An arginine projects from a helix of the target, beside a patch of leucines and aromatic rings. This site, on a transglycosylase SLT domain-containing protein from an Actinomycetota bacterium, faces a helical minibinder of 93 residues. All structures and binding effects described here are computed, and none is measured in a laboratory.

Target: MALGVGWLLTPPRLAEQRVTVTPFSVVVEPVEPIPIVHKDRIILPNNMMCPQWAQIAIDTGWQEEDLAMLDHIIHRESRCYSAVHYSQDPNGGSYGLMQVNAYWCKPSDWYPNGYLQAFGVLDNCEQLFEPRINLLSARLIWLYSLREHDDGWLPWQT

Starting binder: MESRRRRLRQVINRLYDRARRAGDPIKAIAVELLFLEPVEVDPTLREILYPRLPPEKRRRILEAQRELASAPGASDDPDVRELRRLLAEDDER

Modelled complex:
Amino acid sequence: MALGVGWLLTPPRLAEQRVTVTPFSVVVEPVEPIPIVHKDRIILPNNMMCPQWAQIAIDTGWQEEDLAMLDHIIHRESRCYSAVHYSQDPNGGSYGLMQVNAYWCKPSDWYPNGYLQAFGVLDNCEQLFEPRINLLSARLIWLYSLREHDDGWLPWQT
Amino acid sequence: MESRRRRLRQVINRLYDRARRAGDPIKAIAVELLFLEPVEVDPTLREILYPRLPPEKRRRILEAQRELASAPGASDDPDVRELRRLLAEDDER
């Protein structure tokens, strides 16, 4: 089984959209955010490029020591934007913050409904646009790669 | 020289590969979820993933994990014996 390796082909986005939202509770087209205080007590790396995703990363199983590398990858792969689909990658493309490849959500002989579906993470690839689902999916893939290759970051070639 | 976590990873990989070759996706998922517990500093993934599974699938996965991790007698499977030994060593730390 090959991992999806299409994130290196993601075109850079010249305009970044600054959206400060809570996942799963925000409409698709949010109004200008009113500062609603939701306090988290995690220690963030200095100078994060995508700090808005740090709490969701922790909530989905990423550890504080992972945040610096994760931030780098999120920015490289999606420029911090959750609604990115690079359809030219194999298997129907790569999705969202971490550019998770559709390989992980397509049917296979081992997982007839898909790997991520077998773990209950999602029902279809389009849910990878949701930041929480994307980061949870990427964490599961990271752990798969750690087990298989002694390197959790291998799918993102860091 | 060999770390306990590396040995645990290796035995889990062998059990996963056998479940995969046998066409047993429930056991493959059960083995993979056992891997998450020894590696995670925080069991957040277990708390997220198990409730999202359909209840009957979750029950079957937990049953498979119980068979892998605990048995009254010795298992005939040397990889299952090694898994149980390594899990018991983590509990004693």

Substitutions are always in the binder, and the contact partners named for them belong to the target.

Problem: What follows from isoleucine 61 to valine and glutamine 65 to glutamate, two fourth-helix positions without steady target contact?

Solution: The pair is predicted to improve binding and is carried forward. Neither new residue makes steady contact, but the pose shifts, bringing binder Ile12 against Arg147 and binder Arg52 against Val121. The benefit is probably indirect.

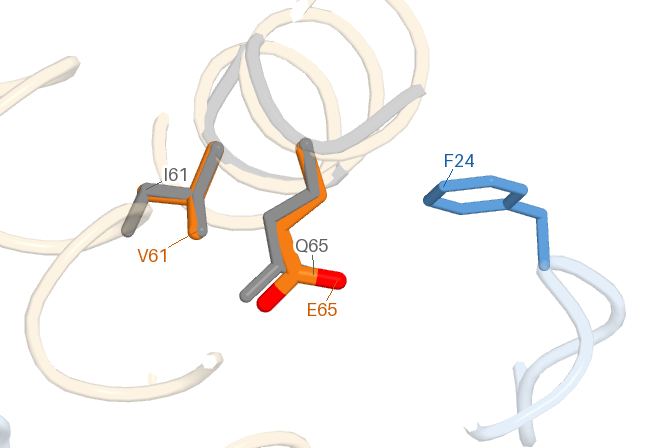
Isoleucine 61 to valine and glutamine 65 to glutamate with target Phe24, old side chains gray, new ones orange and target residues blue. Each close-up shows one of several predicted models, with close polar atoms joined by dashes; the text goes by what most predictions agree on, which may be fewer bonds.

Problem: Binder Tyr50, in the third helix, has no steady partner. What does tyrosine 50 to arginine do?

Solution: It is predicted to impair binding severely and is dropped. No reliable pose emerges, and the contacts do not explain why.

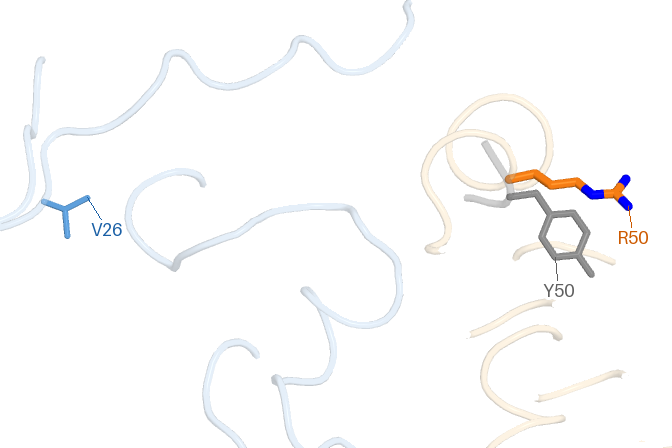
Tyrosine 50 to arginine, with target Val26.

Problem: Binder Arg20 rests on Trp110, while Arg52 hydrogen-bonds to the backbone of Gly120 and Val121 and touches Leu136. How do arginine 20 to methionine and arginine 52 to phenylalanine fare?

Solution: They are predicted to diminish binding sharply and are discarded. The model cannot place the binder with confidence. Phenylalanine's ring cannot donate those hydrogen bonds, a plausible cause, though neither substitution is isolated.

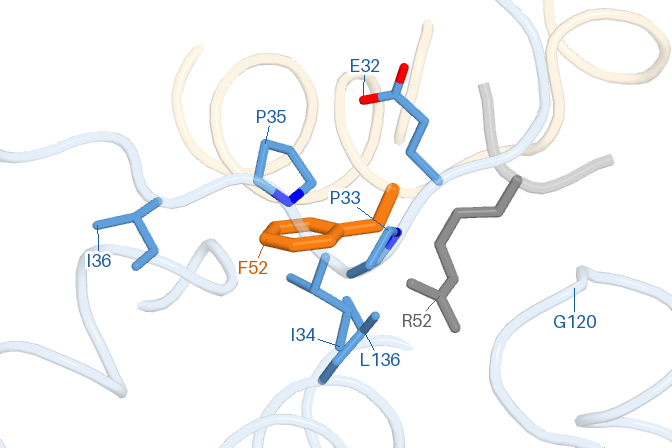
Arginine 52 to phenylalanine, overlaid on the earlier pose, with target Ile34, Gly120 and Leu136.

Problem: What about leucine 8 to histidine, asparagine 13 to glutamine, arginine 58 to histidine and leucine 87 to methionine? Only Asn13 has a steady partner, hydrogen-bonding to and lying against Arg147.

Solution: This design is predicted to impair binding greatly and is set aside. The pose differs, with Gln13 merely grazing Glu148 and the other three still out of contact. The longer amide may fit Arg147 poorly, but any of the four could contribute.

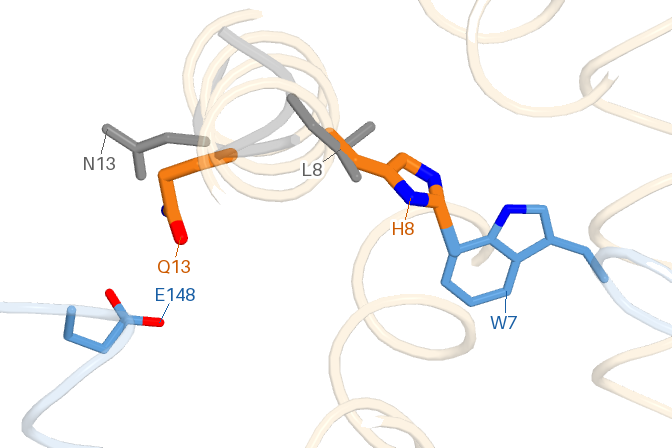
Asparagine 13 to glutamine and leucine 8 to histidine, with target Trp7 and Glu148.

Problem: Binder Pro25 touches Trp110, Val41 touches target Gln63, and Pro38 has no steady partner. What comes of proline 25 to methionine, proline 38 to arginine and valine 41 to histidine?

Solution: Together they are predicted to boost binding, giving the best design so far. Met25 lies against Tyr111, while Arg38 and His41 make no steady contact. In the shifted pose, binder Asp42 forms a salt bridge with Arg139, Glu40 meets Leu146, and Arg9 hydrogen-bonds to the Arg147 backbone. These gains may outweigh the lost contacts of binder Phe35 with Leu143 and Leu49 with Leu136.

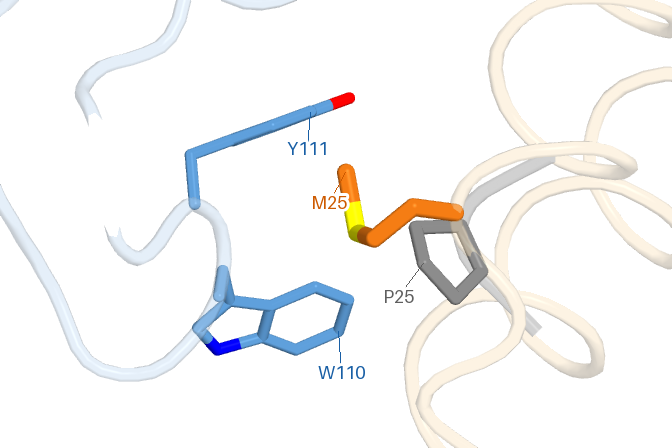
Proline 25 to methionine, with target Trp110 and Tyr111.

Problem: Binder Leu36, in the second helix, sits against Leu143. Does leucine 36 to isoleucine matter?

Solution: The substitution is predicted to improve binding and is kept. Ile36 touches the same leucine, so branching nearer the backbone may simply fit this hydrophobic surface better.

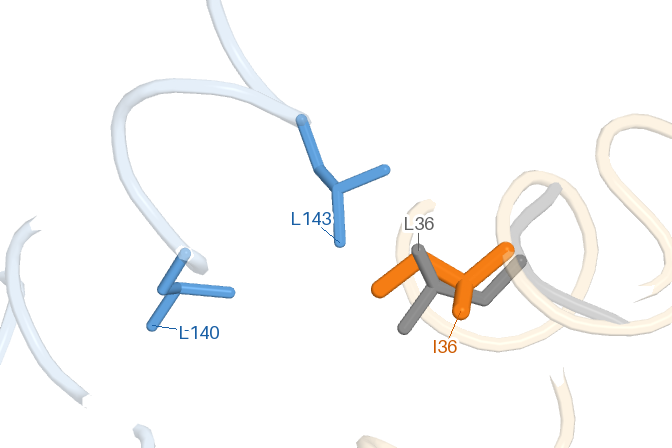
Leucine 36 to isoleucine, with target Leu140 and Leu143.

Problem: What happens with asparagine 13 to leucine, glutamate 32 to glutamine, arginine 52 to tyrosine and arginine 60 to leucine? Asn13 hydrogen-bonds to Arg147, Glu32 pairs with its charge and touches Phe119, Arg52 holds the Gly120 and Val121 backbone, and Arg60 has no steady partner.

Solution: The set is predicted to diminish binding drastically and is rejected. No dependable pose remains, perhaps because three polar attachments are altered at once.

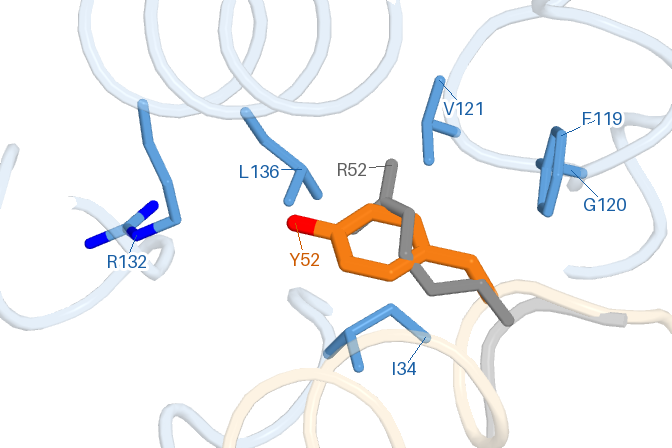
Arginine 52 to tyrosine, with target Gly120, Val121, Arg132 and Leu136.

Problem: Binder Met25 leans on Tyr111. What does the reversal, methionine 25 to proline, bring?

Solution: Binding is predicted to stay about the same, and methionine remains. Pro25 only brushes Trp110, and binder Thr44 loses target Gly61. Methionine alone therefore seems unlikely to explain the earlier gain.

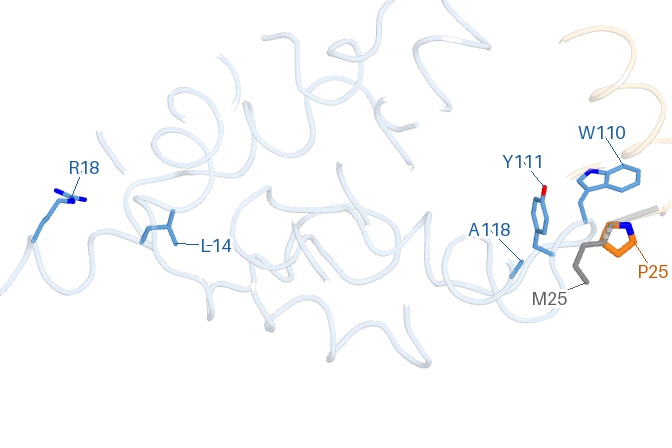
Methionine 25 to proline, with target Trp110, Tyr111 and Ala118.

Problem: Binder Glu32 touches Phe119 and Arg147, forming a salt bridge with the latter, while Tyr50 has no steady partner. How do glutamate 32 to aspartate and tyrosine 50 to arginine perform?

Solution: They are predicted to impair binding heavily and are not retained. Asp32 keeps the salt bridge and Phe119 and hydrogen-bonds to Tyr115, but no longer packs against Arg147. Arg50 makes no steady contact. Shortening the acid may matter, but its effect is not isolated.

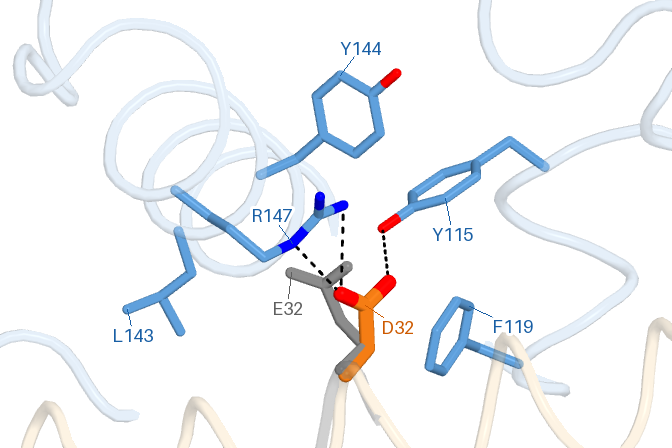
Glutamate 32 to aspartate, with target Tyr115, Phe119 and Arg147.

Problem: Binder Asn13, in the first helix, hydrogen-bonds to both the backbone and side chain of Arg147. What is the effect of asparagine 13 to tyrosine?

Solution: Tyrosine is predicted to diminish binding greatly, so asparagine stays. The ring lies against Arg147 and Glu148 but makes neither hydrogen bond. Binder Glu32 gains a bond to Tyr115 and Asp17 escapes the like charge of Glu148, yet these apparently cannot replace a well-placed small amide.

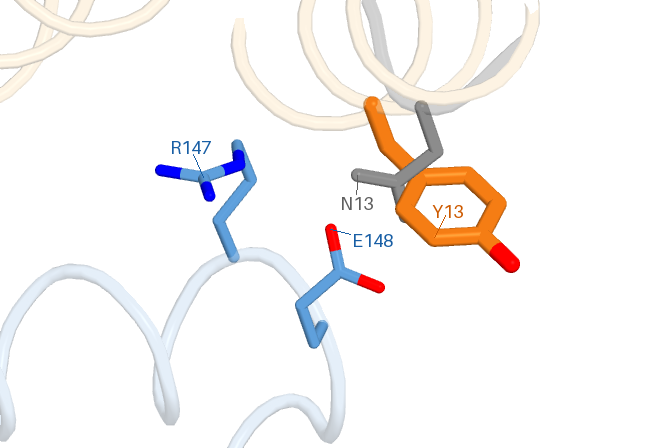
Asparagine 13 to tyrosine, with target Arg147 and Glu148.

Problem: What results from glutamate 32 to methionine, phenylalanine 35 to valine, leucine 45 to tyrosine and arginine 52 to lysine? Glu32 pairs with Arg147, Phe35 covers Leu146 and Arg147, Leu45 meets Arg139, Leu140 and Leu143, and Arg52 bonds to Gly120 and Val121.

Solution: The combination is predicted to impair binding severely and is abandoned. Its pose is uncertain. Removing a salt bridge while reshaping hydrophobic contacts may be responsible, with no single substitution identifiable as the cause.

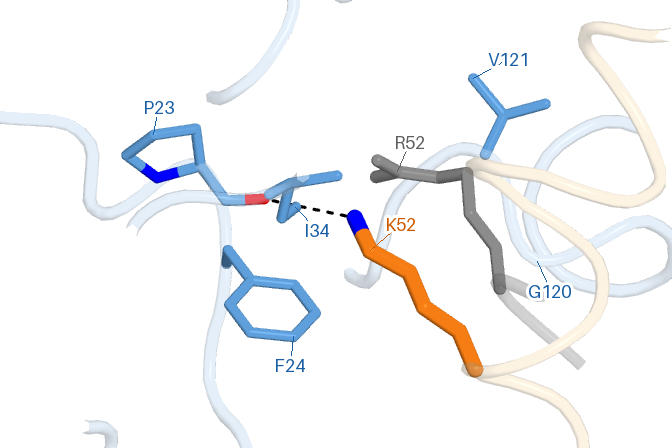
Arginine 52 to lysine, with target Gly120 and Val121.

Problem: How do glutamate 32 to aspartate, tyrosine 50 to arginine and proline 54 to serine fare together? Glu32 engages Phe119 and Arg147, while Tyr50 and the loop residue Pro54 have no steady partners.

Solution: They are predicted to diminish binding and are dropped. Asp32 again contacts Tyr115, Phe119 and Arg147, and the other two make no steady contact. The loss is milder than without serine, possibly through a change in loop flexibility.

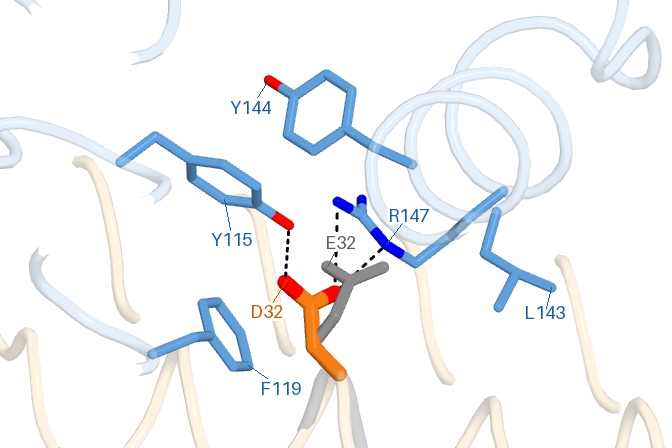
Glutamate 32 to aspartate, with target Tyr115, Phe119 and Arg147.

Problem: What of glutamate 37 to glycine, arginine 46 to leucine, tyrosine 50 to arginine and proline 54 to serine, all at positions without steady target contact?

Solution: This design is predicted to boost binding and becomes the best design so far. No new residue gains a partner. Binder Thr44 loses target Gly61, and Glu32 stops packing against Arg147 while keeping its salt bridge. Contacts do not explain the gain, but the effect of Arg50 evidently depends on the surrounding sequence.

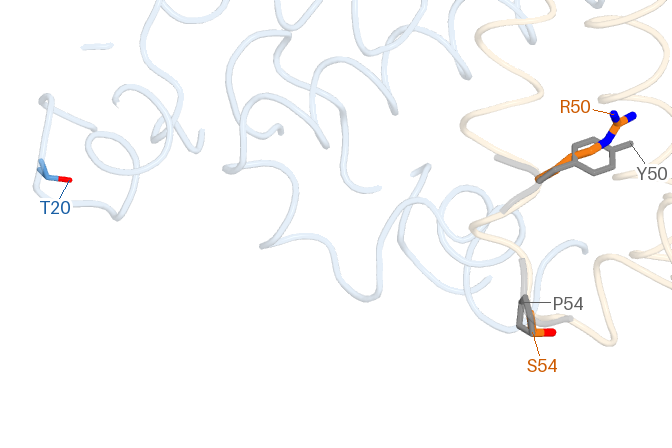
Proline 54 to serine and tyrosine 50 to arginine, with target Thr20.

Problem: Binder Arg9 engages Arg147 and Asp150, Glu32 pairs with Arg147, and Leu45 touches Arg139 and Leu143. What follows from arginine 9 to lysine, glutamate 32 to arginine and leucine 45 to valine?

Solution: They are predicted to impair binding sharply and are discarded. No trustworthy pose appears. A positive charge facing Arg147 is a likely contributor, though it is not tested alone.

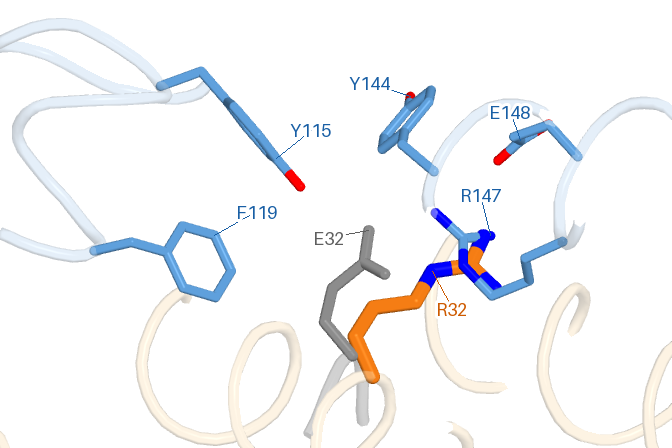
Glutamate 32 to arginine, overlaid on the earlier pose, with target Phe119 and Arg147.

Problem: Binder Arg9 hydrogen-bonds to the Arg147 backbone and forms a salt bridge with Asp150. What does arginine 9 to phenylalanine do?

Solution: Binding is predicted to be essentially unchanged, and arginine stays. Phe9 rests on Leu146 and Arg147, so nonpolar contact may offset the lost polar bonds.

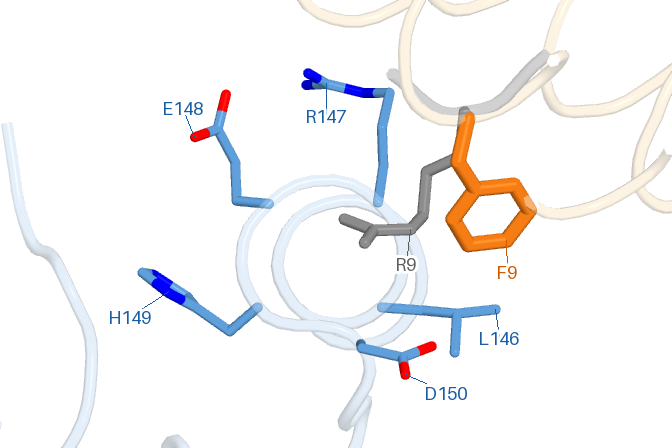
Arginine 9 to phenylalanine, with target Leu146, Arg147 and Asp150.

Problem: Binder Arg20 lies on Trp110 and hydrogen-bonds to Tyr144. How does arginine 20 to isoleucine compare?

Solution: It is predicted to leave binding much as it is and is not adopted. Ile20 touches Trp110 and Tyr111, suggesting that these rings accept a hydrocarbon side chain about as readily.

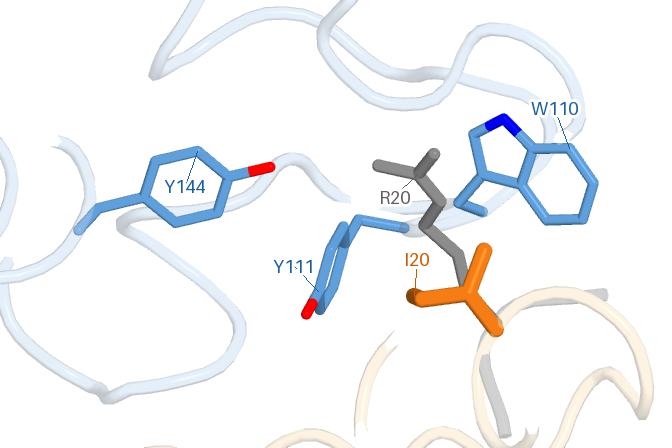
Arginine 20 to isoleucine, with target Trp110, Tyr111 and Tyr144.

Problem: Binder Arg21 grazes Trp110, Asp42 pairs with Arg139, and Leu45 touches Arg139 and Leu143. What comes of arginine 21 to leucine, aspartate 42 to serine and leucine 45 to histidine?

Solution: The three are predicted to diminish binding greatly and are rejected. Leu21 has no steady partner, Ser42 only skims target Gly61, Gln63 and Arg139, and His45 meets target Gly61, Arg139, Leu140 and Leu143. Losing the salt bridge and placing a polar ring among leucines may both be costly.

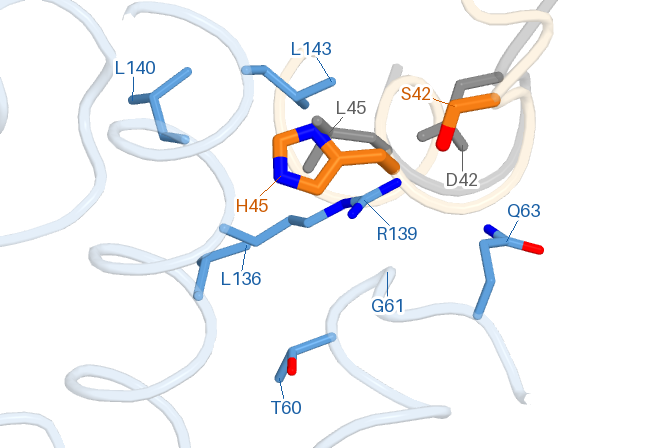
Leucine 45 to histidine and aspartate 42 to serine, with target Arg139, Leu140 and Leu143.

The best design overall is the one that introduces Gly37, Leu46, Arg50 and Ser54, while inheriting Met25, Ile36, Arg38, His41, Val61 and Glu65. It is predicted to improve binding greatly over the start, with a confidently modelled interface.

Final binder: MESRRRRLRQVINRLYDRARRAGDMIKAIAVELLFIGRVEHDPTLLEILRPRLSPEKRRRVLEAERELASAPGASDDPDVRELRRLLAEDDER

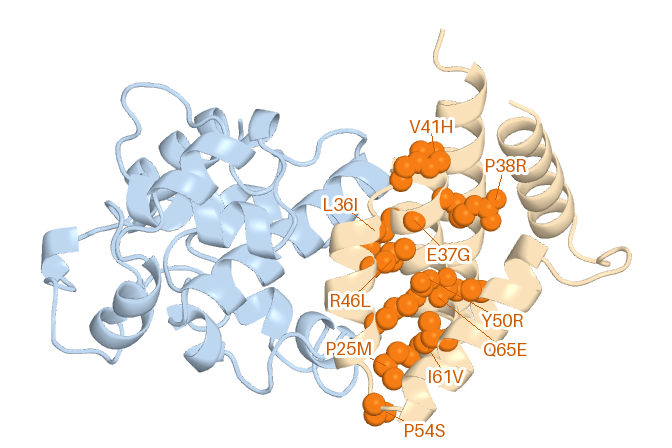
The final complex, with the target pale blue, the binder pale orange and side chains that differ from the start as orange spheres.

The predictions favor a binder that surrounds the target's Arg147, with a small hydrogen-bonding asparagine at 13, glutamate at 32, and packing from Ile12, Tyr16 and Phe35. The target's Phe119, Leu136 and Leu143 suit hydrophobic side chains, supplied by binder Ile29, Ile36, Leu45, Ile48 and Leu53. An acid at binder position 42 complements Arg139, and arginine at 52 bonds to the Gly120 and Val121 backbone. Binder positions 9, 20 and 25 tolerate the nonpolar alternatives tried.

The predictions most directly disfavor tyrosine at 13. Replacing Glu32, Asp42, Leu45 or Arg52 also looks risky, although that evidence comes only from combined substitutions. Positions without target contact deserve care too, since changing them can move predicted binding in either direction.